Student: The target is the ribonuclease VapC from Treponema. One helical glutamate in its site meets both chains of our antibody Fv.
Target sequence: MKAIYLLDTNVISEFAKKIPNEHVLERYYANETRCAIPAVVWQELIYGLEKMPEGKGRCIVADAIENLRSNMDIIPYDAFAAGICGELLARCDAAGTPSSYADTQIAAIAVANNMILVTHNERDFAALCKISMLKIEDWAR
Starting Fv: VH: QVQLQQSGPELEKPGASVKISCKASGYDFTDDSLNWVKQSHGKSLEWIGLIIPEDGATSYNQKFRGKATLTVDKSSSTAYMDLLSLTSEDSAVYFCARSGDDMPGVGYWGSGTPVTVSS VL: DIELTQSPAIMSASPGEKVTMTCSASSSVGAVHWYQQKSGTSPKRWIYDASNLDSGVPGRFSGSGSGNSYSLTISSVEAEDDATYYCQQRLKMPLTFGSGTKVEIK

This is the structural model for those sequences.
Amino acid sequence: MKAIYLLDTNVISEFAKKIPNEHVLERYYANETRCAIPAVVWQELIYGLEKMPEGKGRCIVADAIENLRSNMDIIPYDAFAAGICGELLARCDAAGTPSSYADTQIAAIAVANNMILVTHNERDFAALCKISMLKIEDWAR
Amino acid sequence: QVQLQQSGPELEKPGASVKISCKASGYDFTDDSLNWVKQSHGKSLEWIGLIIPEDGATSYNQKFRGKATLTVDKSSSTAYMDLLSLTSEDSAVYFCARSGDDMPGVGYWGSGTPVTVSS
Amino acid sequence: DIELTQSPAIMSASPGEKVTMTCSASSSVGAVHWYQQKSGTSPKRWIYDASNLDSGVPGRFSGSGSGNSYSLTISSVEAEDDATYYCQQRLKMPLTFGSGTKVEIK
Repeated sequence: MKAIYLLDTNVISEFAKKIPNEHVLERYYANETRCAIPAVVWQELIYGLEKMPEGKGRCIVADAIENLRSNMDIIPYDAFAAGICGELLARCDAAGTPSSYADTQIAAIAVANNMILVTHNERDFAALCKISMLKIEDWAR
Repeated sequence: QVQLQQSGPELEKPGASVKISCKASGYDFTDDSLNWVKQSHGKSLEWIGLIIPEDGATSYNQKFRGKATLTVDKSSSTAYMDLLSLTSEDSAVYFCARSGDDMPGVGYWGSGTPVTVSS
Repeated sequence: DIELTQSPAIMSASPGEKVTMTCSASSSVGAVHWYQQKSGTSPKRWIYDASNLDSGVPGRFSGSGSGNSYSLTISSVEAEDDATYYCQQRLKMPLTFGSGTKVEIK
């Protein structure tokens, strides 16, 4: 079954919380066979884990991350996505609304694969939505 | 004032199908998900599944896959549950219940729809 | 599936008594939610996230617990507390309810 939702870091972070946002959980469970993680977000998750001190808290997060890897595809940041990312960065610069590399890479993966980006931070992607075919949803709403 | 008005009691024969409705009012139907819960004859509650009215996305308890089908009609703010191939074990009260309000858990429950399957 | 075992199944109490009921999960959950159901009515959310009282819930109710062990306490029961109380976990699919504790006020 092909994934249609690409999950941003802030959405995935809910699953590591003691009490996750209920709207996010419900949306995820209704769509769990159709969700994927962009490689850039996977990088952010691993970086966050590796910064944590040893202890029970780190073990809980590591287990959550391993569960995600087992249940969802990781969508690569490949040459095609990188080409799209370059175009999006230039378009945002030309519009006077520059976007960060990380956010634009995530958006480019979504556009390259015709996926809907799921994020709590619609504002961070507003400029990208204006100059591209990027579609976003906020499951925490 | 939030209300979940459920359809009335059903009496059916084994092998039949039934469609239960849950009409929502007093809130934006597309803002929250609706859960369906089975309560068998004064016993514990069983979660059947949920539906997100905005796009019709569903999550089912594996136990009820093939038995229950959840749908919505956004124009009438109504959710539906179809129960197929009824047996006496399907005799229960079925609740719709709204989740995703300001607080966690299921905040508002419908009045319940009794279904009796006579043998 | 995560099994929620509630204990006791049935209890009797006189007005003014302190009662405590438990909800044990077969594996760790983040929190449970509690529901009150009076005879012939729909359940009502009572306590959410283990310890927070829903709007309108009397202060004599309290909830506690973490991991796989949770409790609901009524510090001094009243006649209106005659009901069945269910716990629920919503962390892991499928969502599950406990078997219920019926509190009878004499």
What holds that glutamate?

Tutor: That is E26, held by a hydrogen bond from H:S33, another from H:S99, packing from H:L50 and a salt bridge from L:R90. H: and L: mark the heavy and light chains, each numbered sequentially, and target residues have no prefix. All structures and outcomes here are computed, not measured.

Student: If the binder carried L:L91S/L:K92R, would binding get stronger?

Tutor: No, it is predicted to weaken. In CDR-L3, L:L91 rests against P20 and hydrogen-bonds to Y29 through its backbone, while L:K92 only grazes Y29. The variant has no reliable pose. Serine may cover the proline poorly, but either mutation could be responsible.

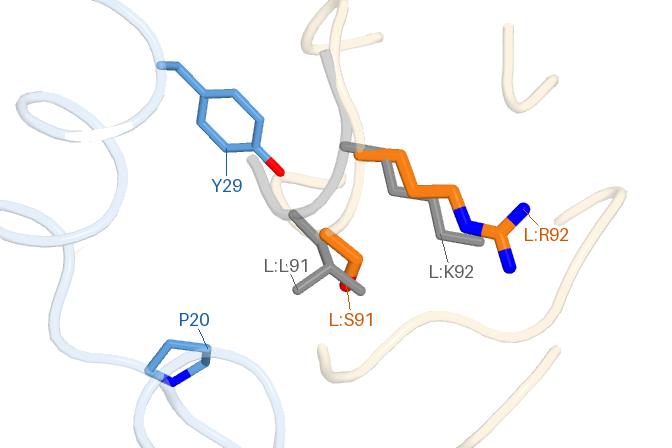
L:L91S/L:K92R near P20 and Y29, with old side chains gray, new ones orange and target residues blue. Only one of the repeated predictions is pictured each time, with dashes for its possible hydrogen bonds; the discussion ignores those that don't recur across predictions.

Student: Is H:G100S favourable or unfavourable?

Tutor: Unfavourable, by prediction. The backbone of this CDR-H3 glycine hydrogen-bonds to H23 of the target. With serine, the model settles on no clear pose, perhaps because a side chain crowds the turn.

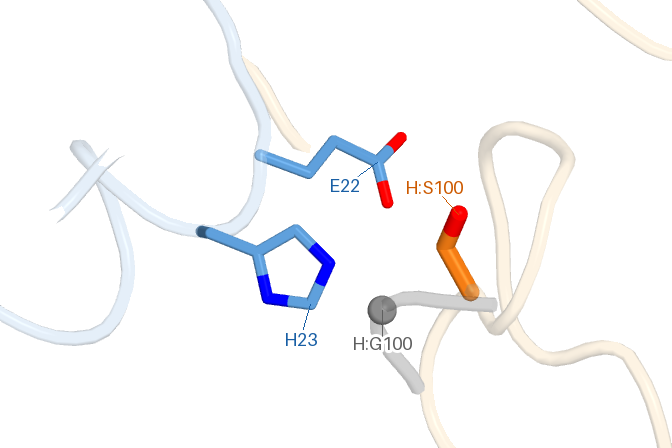
H:G100S near target residues E22 and H23.

Student: I'm tempted to drop H:T58M/H:G100T. Would I miss a better binder?

Tutor: No, computed binding declines. H:T58 in CDR-H2 only brushes Y29 and A30, and the variant's placement is uncertain. A second setback at H:G100 suggests that glycine suits it, though the methionine may contribute. The starting design stays.

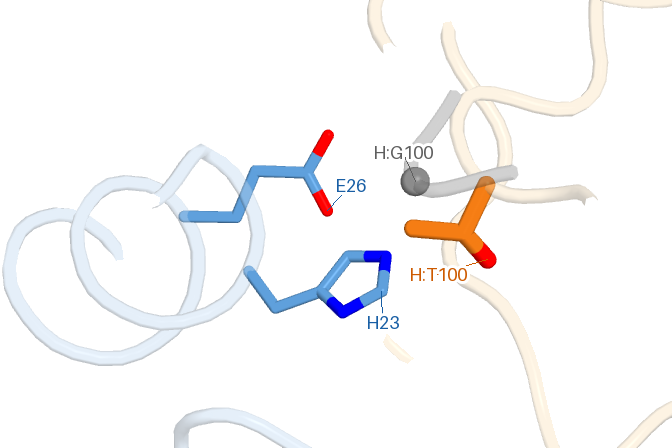
H:G100T near target residues H23 and E26.

Student: Does H:M103S hurt or help?

Tutor: It is predicted to help, and becomes the best design so far. Neither residue at this CDR-H3 position touches the target consistently, so the contacts don't explain the gain.

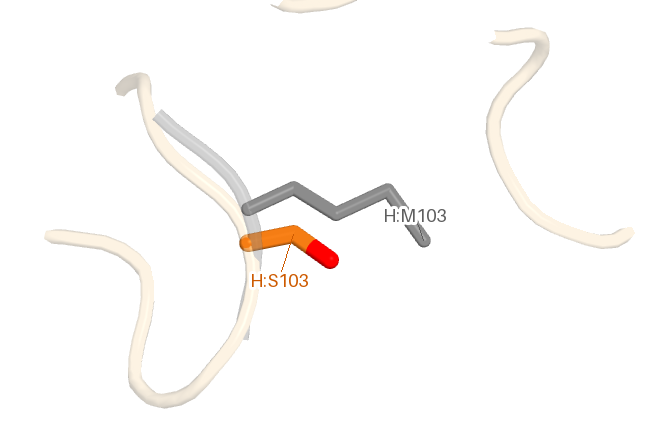
H:M103S, with no target residue close enough to draw.

Student: On that background, is H:S99R affinity-enhancing, affinity-reducing or neutral?

Tutor: Neutral in the model, so it isn't kept. The serine in CDR-H3 hydrogen-bonds to E26. Arginine makes a salt bridge there, hydrogen-bonds to the target's H23 and packs against both. The cost of confining a long, charged side chain may offset those additions.

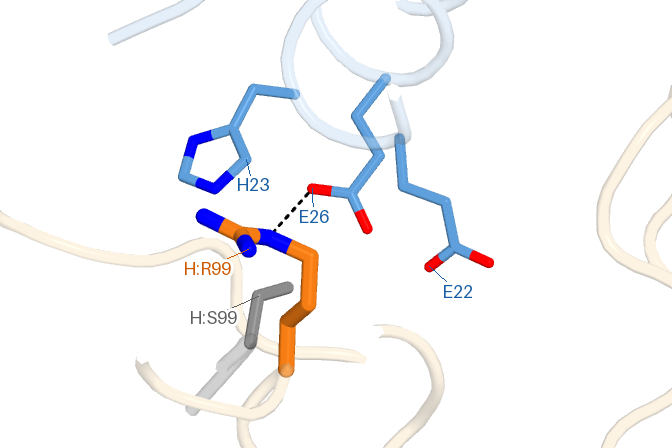
H:S99R near target residues E22, H23 and E26.

Student: Might H:D55I/H:D101N bind more poorly?

Tutor: Yes, far poorer binding is expected, with no dependable pose. In the best design so far, H:D55 in CDR-H2 just grazes Y5, and H:D101 in CDR-H3 grazes the target's H23. However, H:D55 pairs with R27 in the starting model, so removing negative charge from this area may be costly. The two effects can't be separated.

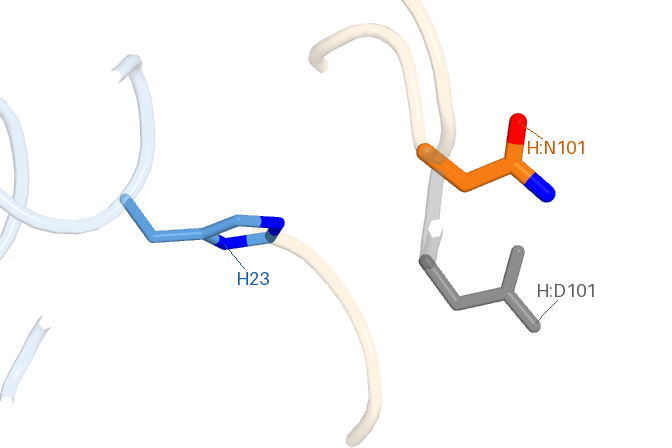
H:D101N near target residue H23.

Student: Would L:G30L strengthen binding?

Tutor: No, the prediction is much weaker binding. This CDR-L1 glycine lies at the edge of K18 and I19, and the leucine variant can't be placed with confidence. The loop may need glycine's small size or backbone freedom.

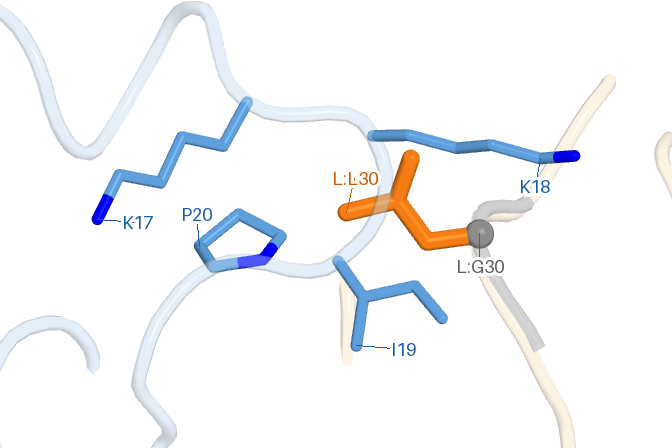
L:G30L laid onto the earlier design's pose, near K17, K18, I19 and P20.

Student: Is H:I52F/H:S99R favourable or unfavourable?

Tutor: Favourable in the computation, and both mutations carry forward. H:I52 in CDR-H2 packs only against R27, whereas phenylalanine spreads over E26, R27 and A30. H:R99 trades serine's bond to E26 for hydrogen bonding and packing with the target's H23. Two like-charge pairs also appear: H:R99 near R141, and L:D49 near E22. Since H:S99R alone looks neutral, the broad aromatic ring probably supplies the gain, although the two could cooperate.

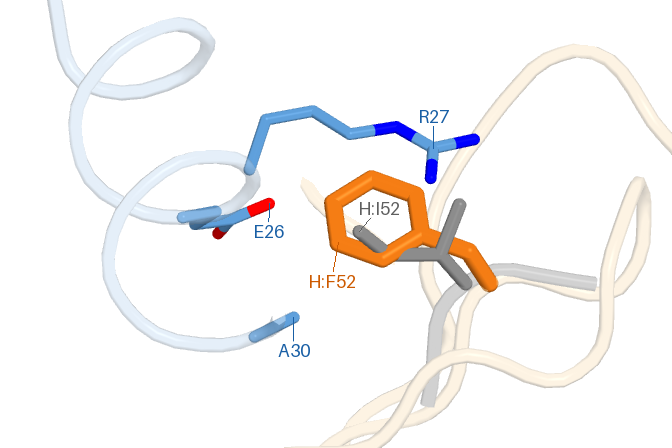
H:I52F near E26, R27 and A30.

Student: Would skipping H:S33A/L:K92S mean missing a better binder?

Tutor: No, modelled binding falls. Alanine in CDR-H1 lacks the hydroxyl that hydrogen-bonds to E26, and hardly reaches it. At L:92, serine skims Y29 just as lysine does. L:D49 now packs on I19 and no longer sits close to E22, but the lost hydrogen bond likely matters more.

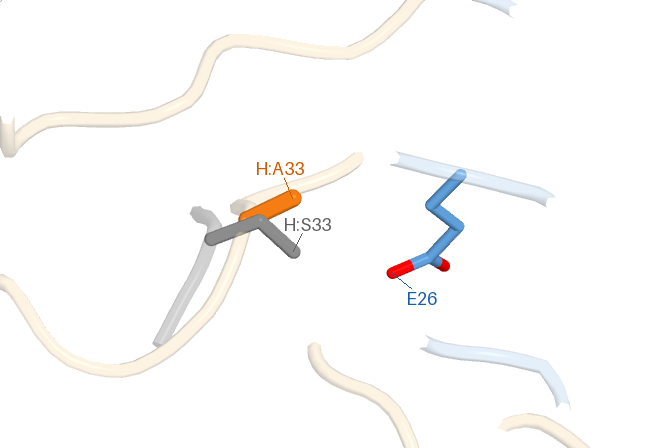
H:S33A near E26.

Student: Does H:L50I/H:F52I help or hurt?

Tutor: It is predicted to hurt badly, leaving no trustworthy pose. Both sit in CDR-H2, where H:L50 lies against E26 and H:F52 covers E26, R27 and A30. Earlier designs tolerate H:I52, so reverting it probably isn't the whole story. Isoleucine at H:50 branches closer to the backbone and may fit poorly.

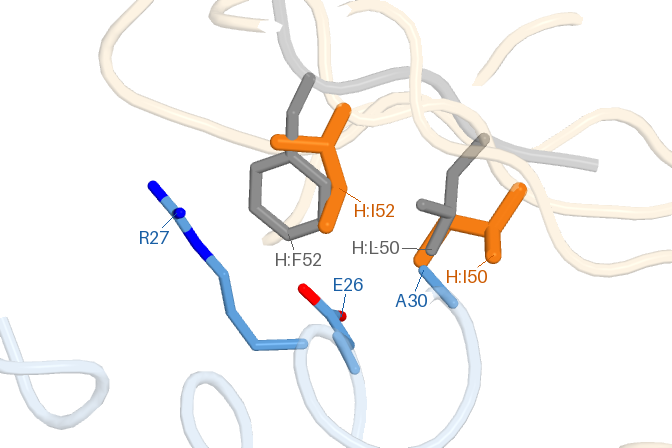
H:L50I/H:F52I near E26, R27 and A30.

Student: How would you categorise H:L50Y/H:S59Y?

Tutor: As strongly affinity-reducing, by prediction. H:L50 packs against E26 and H:S59 against Y29 and A30, so CDR-H2 already lies close to the helix. Two tyrosines may overfill that space, but without a credible pose this remains an inference.

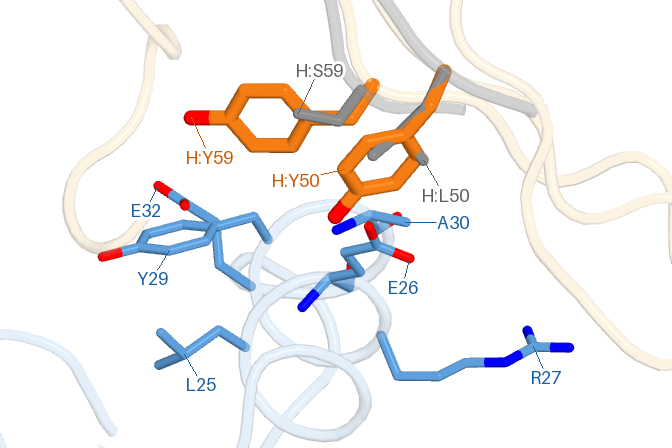
H:L50Y/H:S59Y laid onto the earlier design's pose, near L25, E26, R27, Y29, A30 and E32.

Student: Should we expect poorer binding from L:A31R/L:L95F?

Tutor: No, binding is predicted to improve, making this the best design so far. L:A31 in CDR-L1 scarcely reaches I19. Arginine packs along I19 and E22, hydrogen-bonds to the P20 backbone and forms a salt bridge with E22. In CDR-L3, phenylalanine meets Y29, which L:L95 doesn't steadily touch. H:R99 loses its packing on the target's H23, and the like-charge contact of L:D49 with E22 disappears. Charge pairing and aromatic packing could both help, and neither mutation is tested alone.

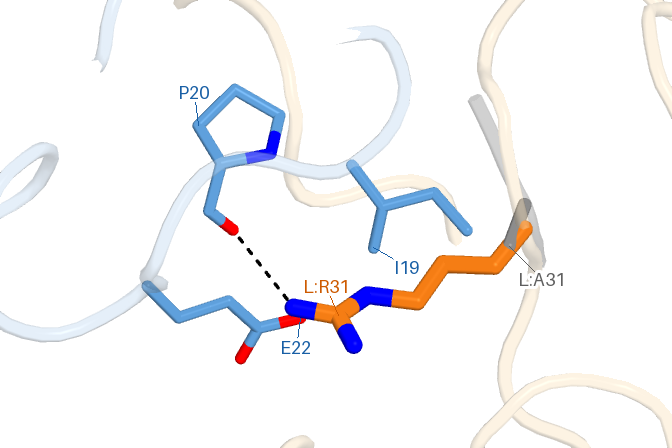
L:A31R near I19, P20 and E22.

Student: If the binder also carried L:L91F, would binding get stronger?

Tutor: No, the model has it weakening. Phenylalanine still rests on P20, but the backbone hydrogen bond to Y29 is gone. The larger ring may displace CDR-L3. Together with the earlier serine variant, this suggests leucine is about the size that fits.

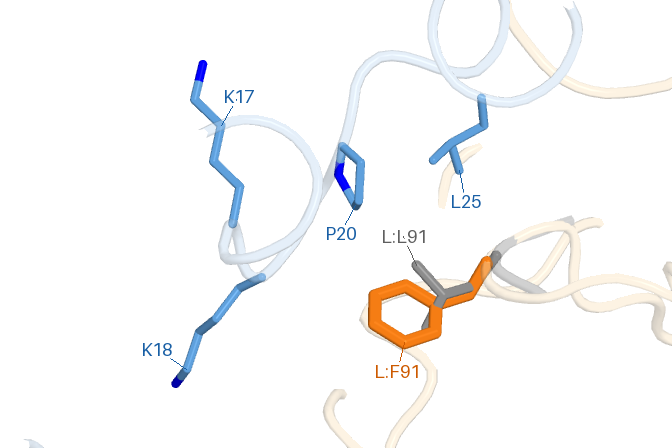
L:L91F near K17, K18, P20 and L25.

Student: Is H:D55E/L:G30L favourable or unfavourable?

Tutor: Very unfavourable, as predicted here. H:E55 keeps the salt bridge to R27, but H:E54 loses its own. L:L30 and L:R31 gain packing on P20 while L:L91 loses it, and H:R99 gains a hydrogen bond and packing with the target's H23. L:G30L also fares badly alone, so it is the main suspect, though H:D55E may add to the damage.

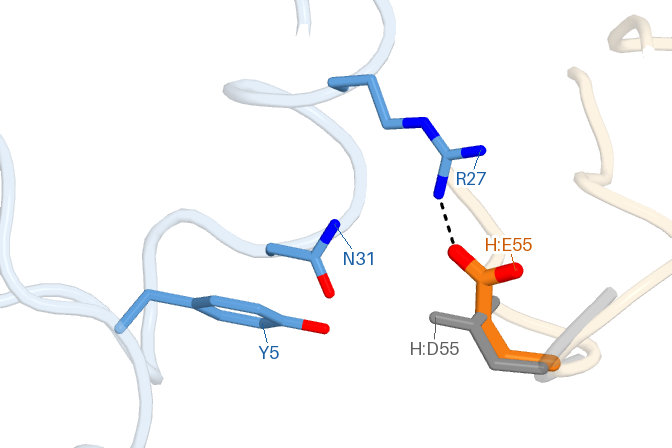
H:D55E near Y5, R27 and N31.

Student: Which design is best overall?

Tutor: The one carrying H:I52F/H:S99R/H:M103S/L:A31R/L:L95F. Its predicted binding is far better than the start's, with a moderately confident interface.
Final Fv: VH: QVQLQQSGPELEKPGASVKISCKASGYDFTDDSLNWVKQSHGKSLEWIGLIFPEDGATSYNQKFRGKATLTVDKSSSTAYMDLLSLTSEDSAVYFCARRGDDSPGVGYWGSGTPVTVSS VL: DIELTQSPAIMSASPGEKVTMTCSASSSVGRVHWYQQKSGTSPKRWIYDASNLDSGVPGRFSGSGSGNSYSLTISSVEAEDDATYYCQQRLKMPFTFGSGTKVEIK

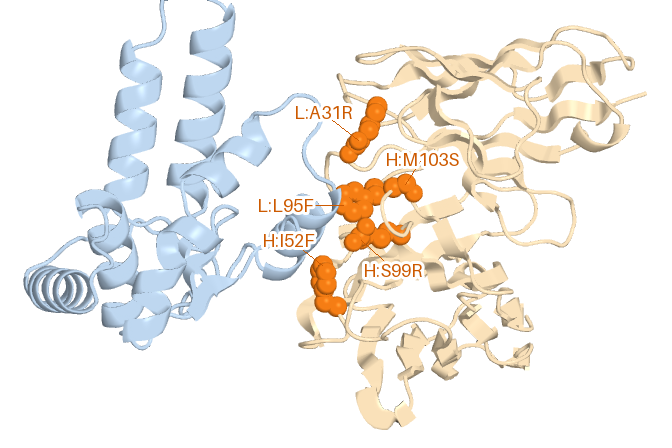
The whole final complex, with the target pale blue, the binder pale orange and side chains that differ from the start as orange spheres.

Student: So what does this target want from a binder?

Tutor: The predictions favor complementary charges along its helix. E22 takes salt bridges from L:R31 and L:R90, plus hydrogen bonds from L:H33 and the H:G105 backbone. E26 takes L:R90 and the H:S33 hydroxyl, while R27 pairs with the acidic H:E54 and H:D55.

Around those, they favor fitted hydrophobic surfaces: aromatic H:F52 across the helix, L:F95 and L:M93 on Y29, and leucines at H:50 and L:91 against E26 and P20. Serine is preferred to methionine at H:103, for reasons the contacts don't reveal.

They argue against replacing the glycines at L:30 and H:100, enlarging H:L50 and H:S59 together, or resizing L:L91. Extra contacts alone, as with H:S99R, need not improve predicted binding.